The target is a type II toxin-antitoxin system toxin of the RelE/ParE family, from a Chloroflexota bacterium.

Target sequence: MARKPLVLSERARRDLVSIIDFYTAEASFDVARSYSSALRAEFDHIGRFPASGSPRFAPTVGVRDVRSWPVRGFPYLFFHAERGDRIDFLRVLHTSRNIPTSLRDDMEE
Starting binder, 68 residues: MSEFERDKELLDNSGVKTDEEKIEFLHKETGESKADLRIFLIFYKMFKKGKTKPTEKDLMELLEVMQQ

Predicted structure:
Amino acid sequence: MARKPLVLSERARRDLVSIIDFYTAEASFDVARSYSSALRAEFDHIGRFPASGSPRFAPTVGVRDVRSWPVRGFPYLFFHAERGDRIDFLRVLHTSRNIPTSLRDDMEE
Amino acid sequence: MSEFERDKELLDNSGVKTDEEKIEFLHKETGESKADLRIFLIFYKMFKKGKTKPTEKDLMELLEVMQQ
């Protein structure tokens, strides 16, 4: 299996929409395009190499499978978890956020 | 010059008509992947329509392409 499908959670979709709206409104189509292309490249990489991301937040939030991966060139981490035959894309959070708090709230809901 | 401005200038001067032609033309001219060019084309169309904000349809299309 060369690449596992990556499935966006509803919350991950909302995170992405919010960021794209932000860049479109507050920067430019150029920045929004660049962000979108950067993230697609990261999706492709994680789909091919699901163990690439850092597990450093997993102990903090009590989720063994969660990994984080940076979006190159942008101040965001995306969070994913390998689920056998797929990869769940859970969140995209700005690096200035309280990451453990944001992740725990989502997991409890 | 940004990649968006470069690709936009190339298309504006090209005369190609369909989405497939635009993607193929830019792929040959710039070497960018077709997946990235599909993302570009979504933003290019928004720009040409004078949009300042993506519609729900624009965003659904964008998210679909980003997963390819």
């Amino acid at each position: 299996m060369a690449r596992k499908p990556l499935v966006l959670s509803e919350r991950a979709r909302r995170d992405l929409v919010s960021i794209i709206d932000f860049y479109t409104a507050e920067a430019s189509f150029d920045v929004a395009r660049s962000y979108s292309s950067a993230l697609r490249a990261e999706f492709d990489h994680i789909g091919r190499f699901p163990a690439s991301g850092s597990p450093r937040f997993a102990p903090t939030v009590g989720v063994r499978d969660v990994r984080s991966w940076p979006v190159r060139g942008f101040p965001y981490l995306f969070f994913h978890a390998e689920r056998g035959d797929r990869i769940d894309f859970l969140r995209v959070l700005h690096t200035s956020r309280n990451i453990p708090t944001s992740l725990r709230d989502d997991m409890e809901e | 010059m940004s990649e968006f401005e470069r690709d936009k200038e190339l298309l504006d001067n090209s005369g190609v008509k369909t989405d497939e032609e635009k993607i193929e033309f830019l792929h040959k001219e710039t070497g960018e992947s077709k997946a990235d060019l599909r993302i570009f084309l979504i933003f290019y169309k928004m720009f040409k329509k004078g949009k300042t904000k993506p519609t729900e349809k624009d965003l659904m299309e964008l998210l679909e392409v980003m997963q390819q």

Every structure here is a computed model, and every change in binding is judged by a structure prediction model's confidence in the interface, with nothing measured in the lab.

Round 1 makes two mutations in the binder, F to Y at position 43 and M to Y at position 66, and from what the model says, the pair likely diminishes binding. Position 43 is on helix 3, where F43 lies against the target's F29, A32 and R33. Y43 keeps these and adds hydrogen bonds to S36 and to the backbone of A32. On helix 4, M66 covers the target's S36, L39, R40 and F43; Y66 keeps all four, reaches I20 and also hydrogen-bonds to S36. The contacts grow while the prediction falls, so they don't explain the result. The starting design remains the running best.

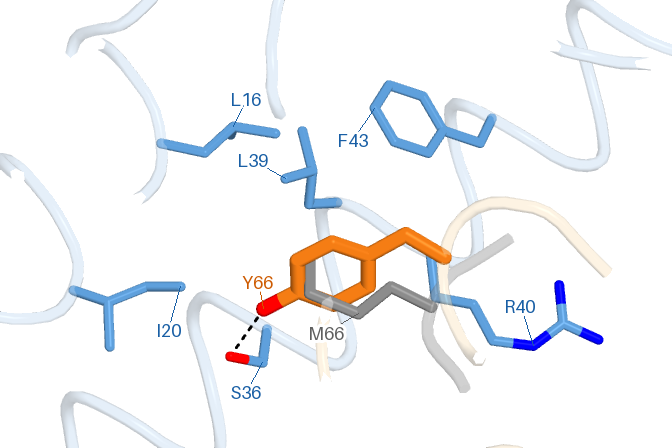
Close-up of M to Y at position 66, with the old side chain in gray, the new one in orange and the target's L16, I20, S36, L39, R40 and F43 in blue. Dashes in these pictures mark polar contacts in a single prediction; a bond that most other predictions lack is treated as absent in the text.

Round 2: consider Q to E at position 67, near the end of helix 4, which tends to worsen binding in the model's estimate. Q67 hydrogen-bonds through its backbone to the target's R3 and touches L8 and F43. E67 keeps the backbone bond and the L8 contact, and gains a salt bridge with the target's R13, but loses F43. One possible reason is that a full negative charge sits less comfortably beside greasy L8 than a neutral amide does. The mutation is not kept.

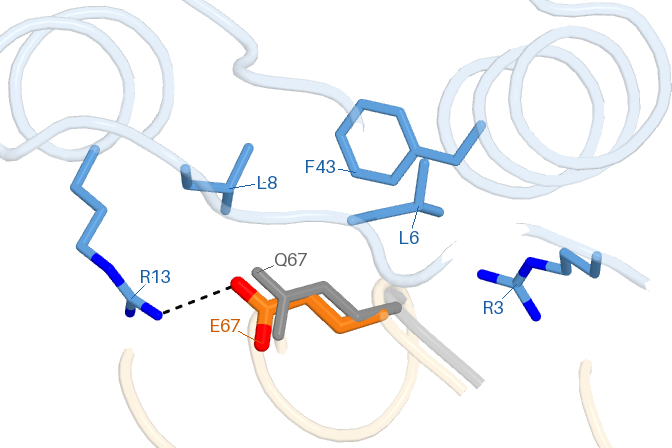
Close-up of Q to E at position 67, with the target's R3, L6, L8, R13 and F43.

Round 3: swapped into the running best, the M to K change at position 46 does not alter predicted binding to the target. This helix 3 residue rests on the target's F29 before and after. Lysine's long carbon chain can plausibly cover an aromatic ring much as methionine does, which would fit the level result. The running best keeps M46.

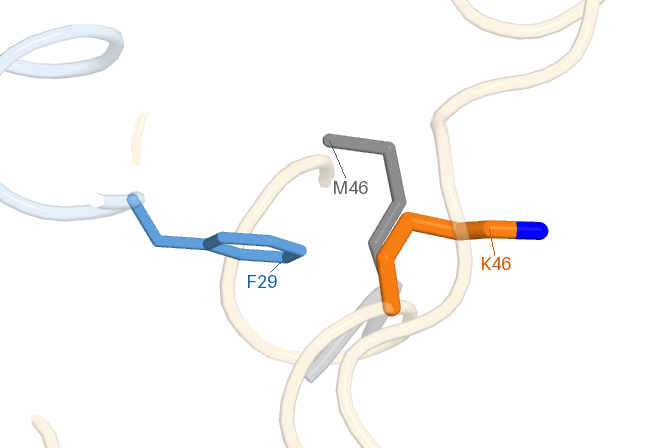
Close-up of M to K at position 46, with the target's F29.

Round 4 combines F to V at position 4 with M to T at position 66, and the double variant is thought to leave this binder far less able to bind the target. On helix 1, F4 lies against the target's F29 and D30 and makes a backbone hydrogen bond to D30. V4 touches D30 and R33, but loses both F29 and that bond. On helix 4, T66 still meets L39, R40 and F43 but gives up S36. Both new side chains are smaller, so lost hydrophobic cover is a likely cause, though the round can't say which position matters more. Neither mutation is carried forward.

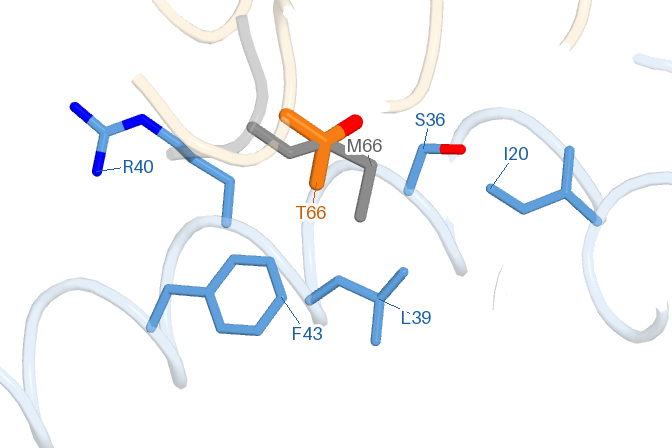
Close-up of M to T at position 66, with the target's I20, S36, L39, R40 and F43.

Round 5 pairs F to G at position 43 with Q to W at position 67. With both in place, the binder appears to underperform the running best by a wide margin. The model no longer places either residue with confidence, so the contacts F43 made with the target's F29, A32 and R33, and those Q67 made with R3, L8 and F43, can't be counted on. Glycine has no side chain to replace the phenylalanine ring, which may be part of the trouble, but the tryptophan's share is unknown. The running best is unchanged.

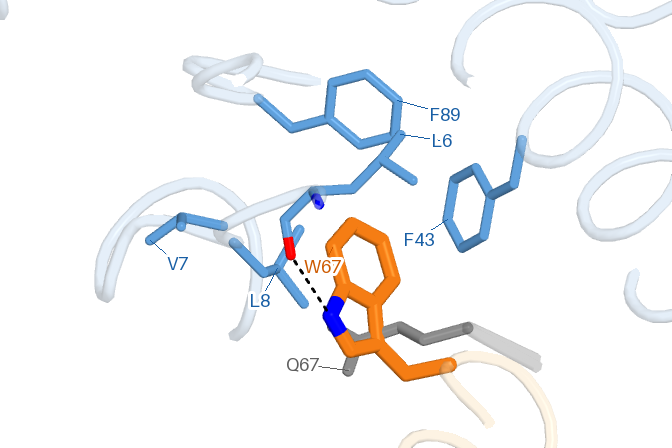
Close-up of Q to W at position 67, with the target's L6, V7, L8, F43 and F89.

Round 6: from what the model says, L to I at position 59 likely has no effect on binding. The residue sits on helix 4 against the target's V17 and I20, and I59 touches the same two. Leucine and isoleucine are about equally large and greasy, so an even result is unsurprising. L59 stays in the running best.

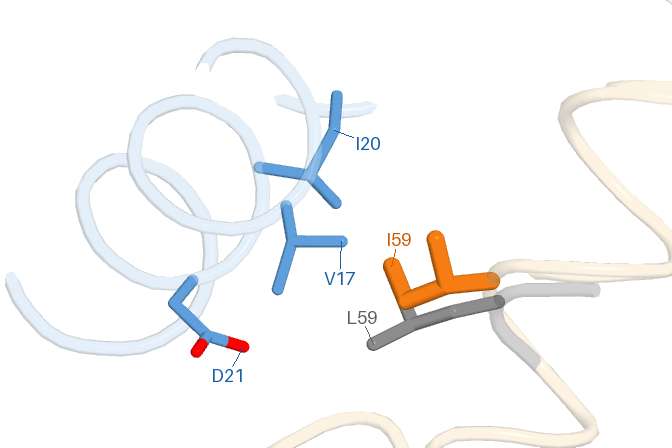
Close-up of L to I at position 59, with the target's V17, I20 and D21.

Round 7: consider F to D at position 47 together with V to Y at position 65, a pair which tends to improve binding in the prediction. On helix 3, F47 leans on the target's F29, and D47 still touches it. On helix 4, position 65 only grazes the target's R40, as valine or as tyrosine. Elsewhere, the binder's F43 picks up the target's T24. These small shifts don't account for the gain, and nothing here separates the two mutations. Both enter the running best, which now carries D47 and Y65.

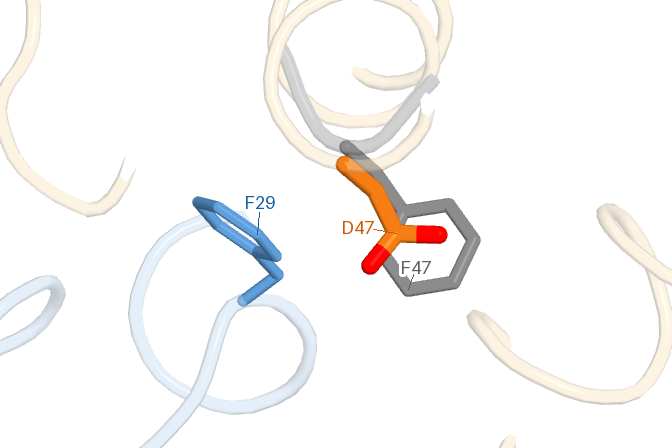
Close-up of F to D at position 47, with the target's F29.

Round 8: swapped into the running best, the F to R change at position 4 and the A to V change at position 35 together badly impair predicted binding to the target. R4 still touches the target's F29 but loses D30, along with the backbone hydrogen bond there. V35, on helix 3, keeps R40 and adds S36. Around them, the binder's D7 and E32 both lose their salt bridges with the target's R33, while E3 forms one. An added positive charge near R33 may disturb that cluster, though the two mutations aren't tested apart. The running best keeps F4 and A35.

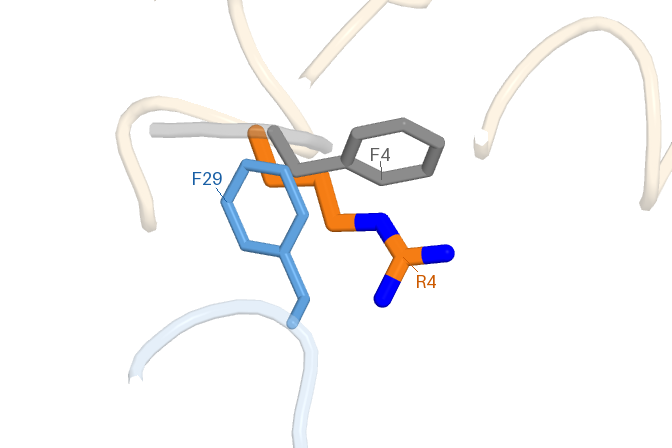
Close-up of F to R at position 4, with the old binder laid onto the new pose and the target's F29.

Round 9: the M to D variant at position 60 is thought to leave this binder just as able to bind the target. M60, on helix 4, has no steady contact with the target, while D60 forms a salt bridge with the target's R13. The opposite charges suit each other, yet the new bridge brings no predicted gain; perhaps it is too exposed to count for much. M60 stays.

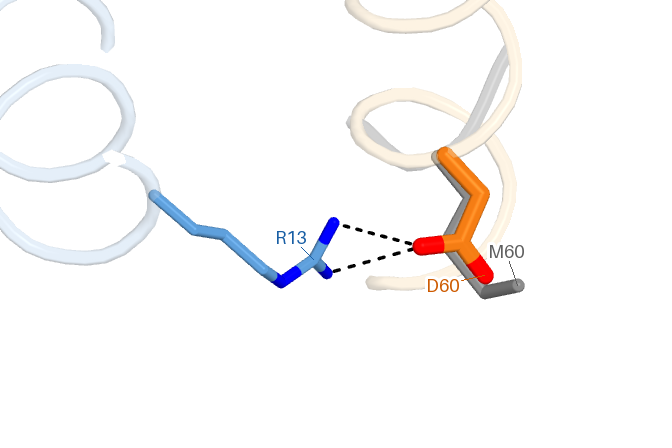
Close-up of M to D at position 60, with the target's R13.

Round 10: with D to E at position 47 in place, the binder appears to match the running best. E47 touches the target's F29 just as D47 does, and both are acids, differing by a single carbon in length. Some contacts elsewhere disappear: F4's backbone hydrogen bond to D30, F43's touch on T24 and K53's salt bridge with the target's D21. The prediction hardly registers them. D47 is retained.

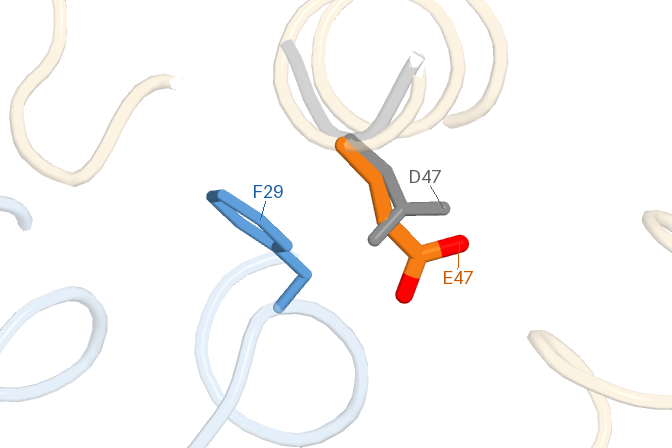
Close-up of D to E at position 47, with the target's F29.

Round 11: from what the model says, E to K at position 56 likely diminishes binding. This helix 4 residue shows no steady target contact in either form, and the only listed loss is I39's contact with the target's R40. Reversing the charge near the target's positive R13 could be unfavorable, but the contacts don't settle it. The running best holds on to E56.

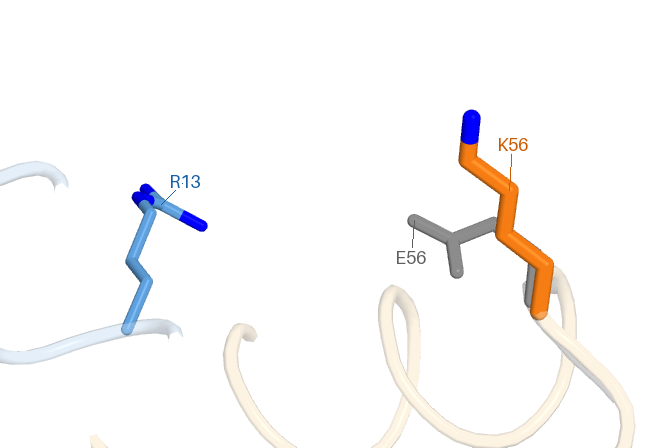
Close-up of E to K at position 56, with the target's R13.

Round 12: consider S to P at position 2, in the loop before helix 1, which tends to worsen binding by the model's reckoning. Both S2 and P2 lie against the target's D30, so the contacts offer no explanation. Proline is stiffer and can't donate a backbone hydrogen bond, which may matter here. S2 remains.

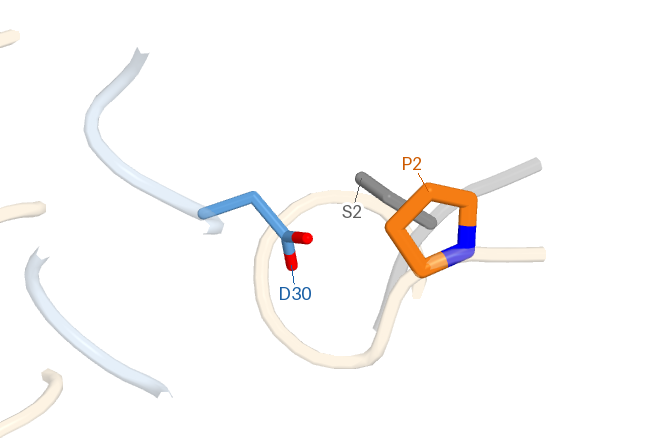
Close-up of S to P at position 2, with the target's D30.

Round 13: swapped into the running best, the L to A change at position 59 impairs predicted binding to the target. L59 covers the target's V17 and I20; A59 reaches only V17. Isoleucine kept both contacts and held level in round 6, so what seems to matter is the bulk of the side chain. L59 stays.

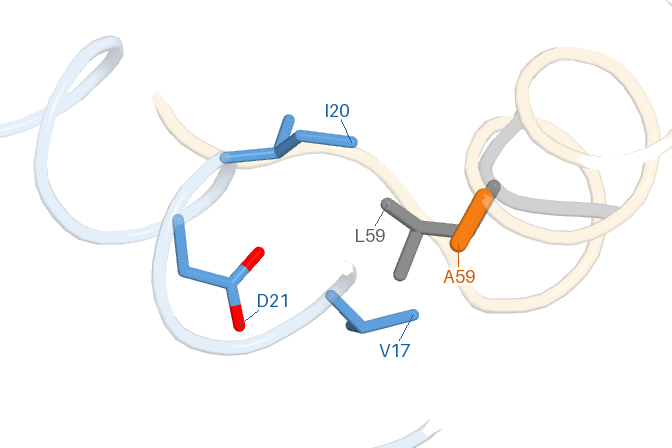
Close-up of L to A at position 59, with the target's V17, I20 and D21.

Round 14 joins Y to F at position 65 with Q to M at position 67, and the double variant is thought to leave this binder less able to bind the target. F65 now rests on the target's R40. M67 keeps the backbone hydrogen bond to R3 and its contacts with L8 and F43, and adds L6. Meanwhile, the binder's D36 loses its salt bridge with R40, and F43 loses T24. The lost charge pair may outweigh the added greasy contact, but the round doesn't show which mutation is responsible. Y65 and Q67 are kept.

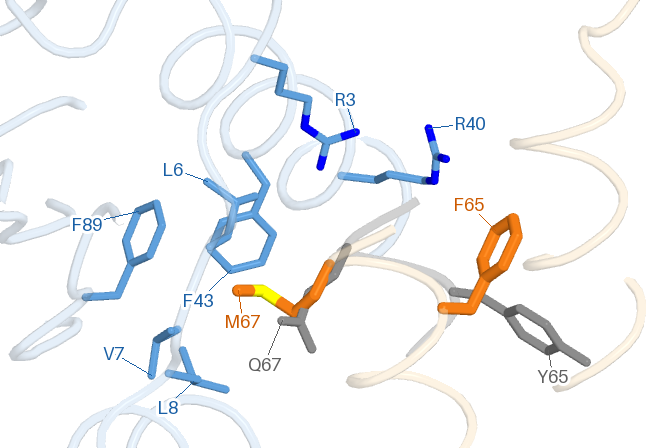
Close-up of Q to M at position 67 and Y to F at position 65, with the target's R3, L6, V7, L8, R40, F43 and F89.

Round 15: with L to Y at position 37 in place, the binder appears to match the running best. The residue is on helix 3 and only skims the target's R33 in either form; F43's contact with T24 is lost. A side chain so marginal to the interface probably has little influence on it. L37 stays.

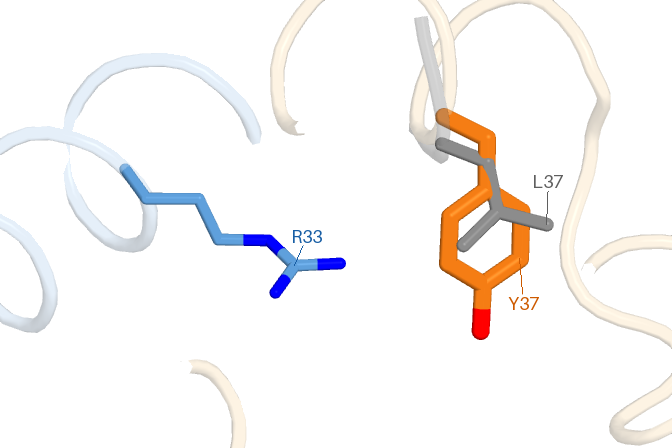
Close-up of L to Y at position 37, with the target's R33.

Round 16: from what the model says, P to F at position 54 likely enhances binding. In the loop before helix 4, P54 touches the target's T24. F54 instead lies on I20 and D21 and makes a backbone hydrogen bond to D21. Nearby contacts rearrange: L59 gains R13 and L16, F43 gains S36, while L62 loses I20, L63 loses L16 and Q67 loses L8. The likeliest reason is the large aromatic ring covering greasy I20. F54 joins D47 and Y65 in the running best.

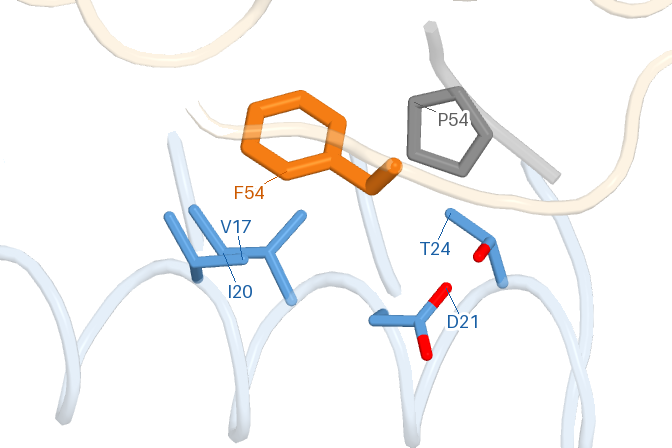
Close-up of P to F at position 54, with the target's V17, I20, D21 and T24.

Round 17: consider D to N at position 7, which tends to leave binding alone, as far as the model can tell. On helix 1, D7 forms a salt bridge with the target's R33. N7 has no charge and no steady contact, and E32 loses its own bridge to R33. The binder's E3 forms one instead, which may be why the prediction holds level. The running best keeps D7.

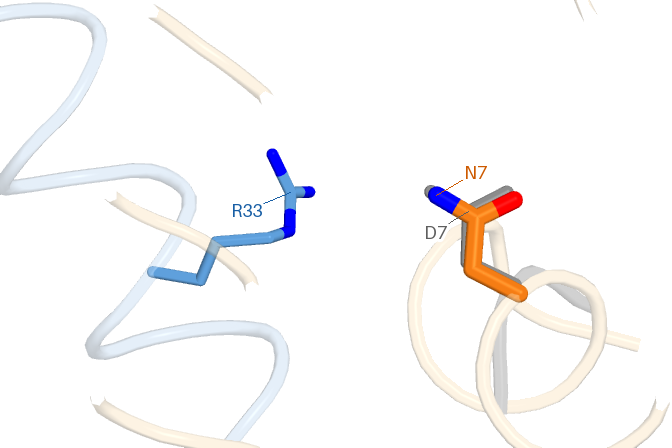
Close-up of D to N at position 7, with the target's R33.

Round 18: swapped into the running best, the D to Y change at position 36 impairs predicted binding to the target. D36, on helix 3, pairs its negative charge with the target's R40. Y36 leans on R33 and S37 instead, and the salt bridge is gone, as are F43's contact with T24 and T52's backbone hydrogen bond to T24. Neutral tyrosine can't replace the charge pairing, a plausible reason for the drop. D36 stays.

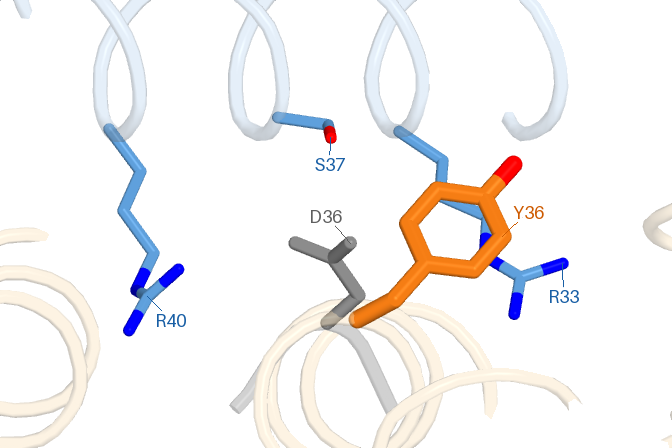
Close-up of D to Y at position 36, with the target's R33, S37 and R40.

The overall best is therefore the round 16 design, the starting binder with D47, F54 and Y65, and it is predicted to bind far better than the start.

Final binder: MSEFERDKELLDNSGVKTDEEKIEFLHKETGESKADLRIFLIFYKMDKKGKTKFTEKDLMELLEYMQQ

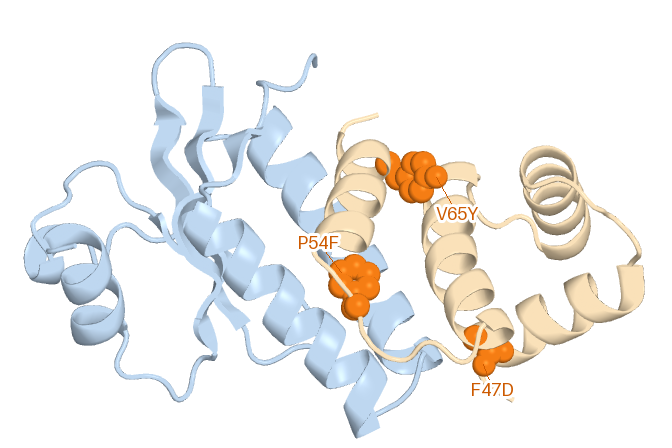
The whole final complex, with the target in pale blue, the binder in pale orange and the side chains that differ from the start as orange spheres.

Taken together, the predictions favor a binder that covers the greasy face of the target's helices and answers its arginines with acids. The clearest single lesson is at position 54, where a large aromatic over I20 and D21 beats proline. Position 59, against V17 and its neighbors, wants a bulky aliphatic: leucine and isoleucine do equally well, alanine falls short. F4 and F43, both near F29, look worth keeping as phenylalanine, and M66 as methionine, but every replacement there was tested alongside another mutation, so the doubt remains.

Among the charges, D36 opposite R40 should stay acidic rather than become tyrosine. R33 is more forgiving, since losing the charge at D7 costs nothing when another acid can step in. E56 is better left negative than made positive, and Q67 better left neutral than made acidic; its greasy replacements also did poorly, but only in pairs. S2 is preferable to proline. Position 47 accepts either acid, though the gain that came with D47 is shared with Y65. Positions 37, 46 and 60 tolerated the one change each was given. What to avoid is shrinking the side chains that cover the target's greasy patches, and counting on extra contacts alone: round 1 added several, and the prediction still fell.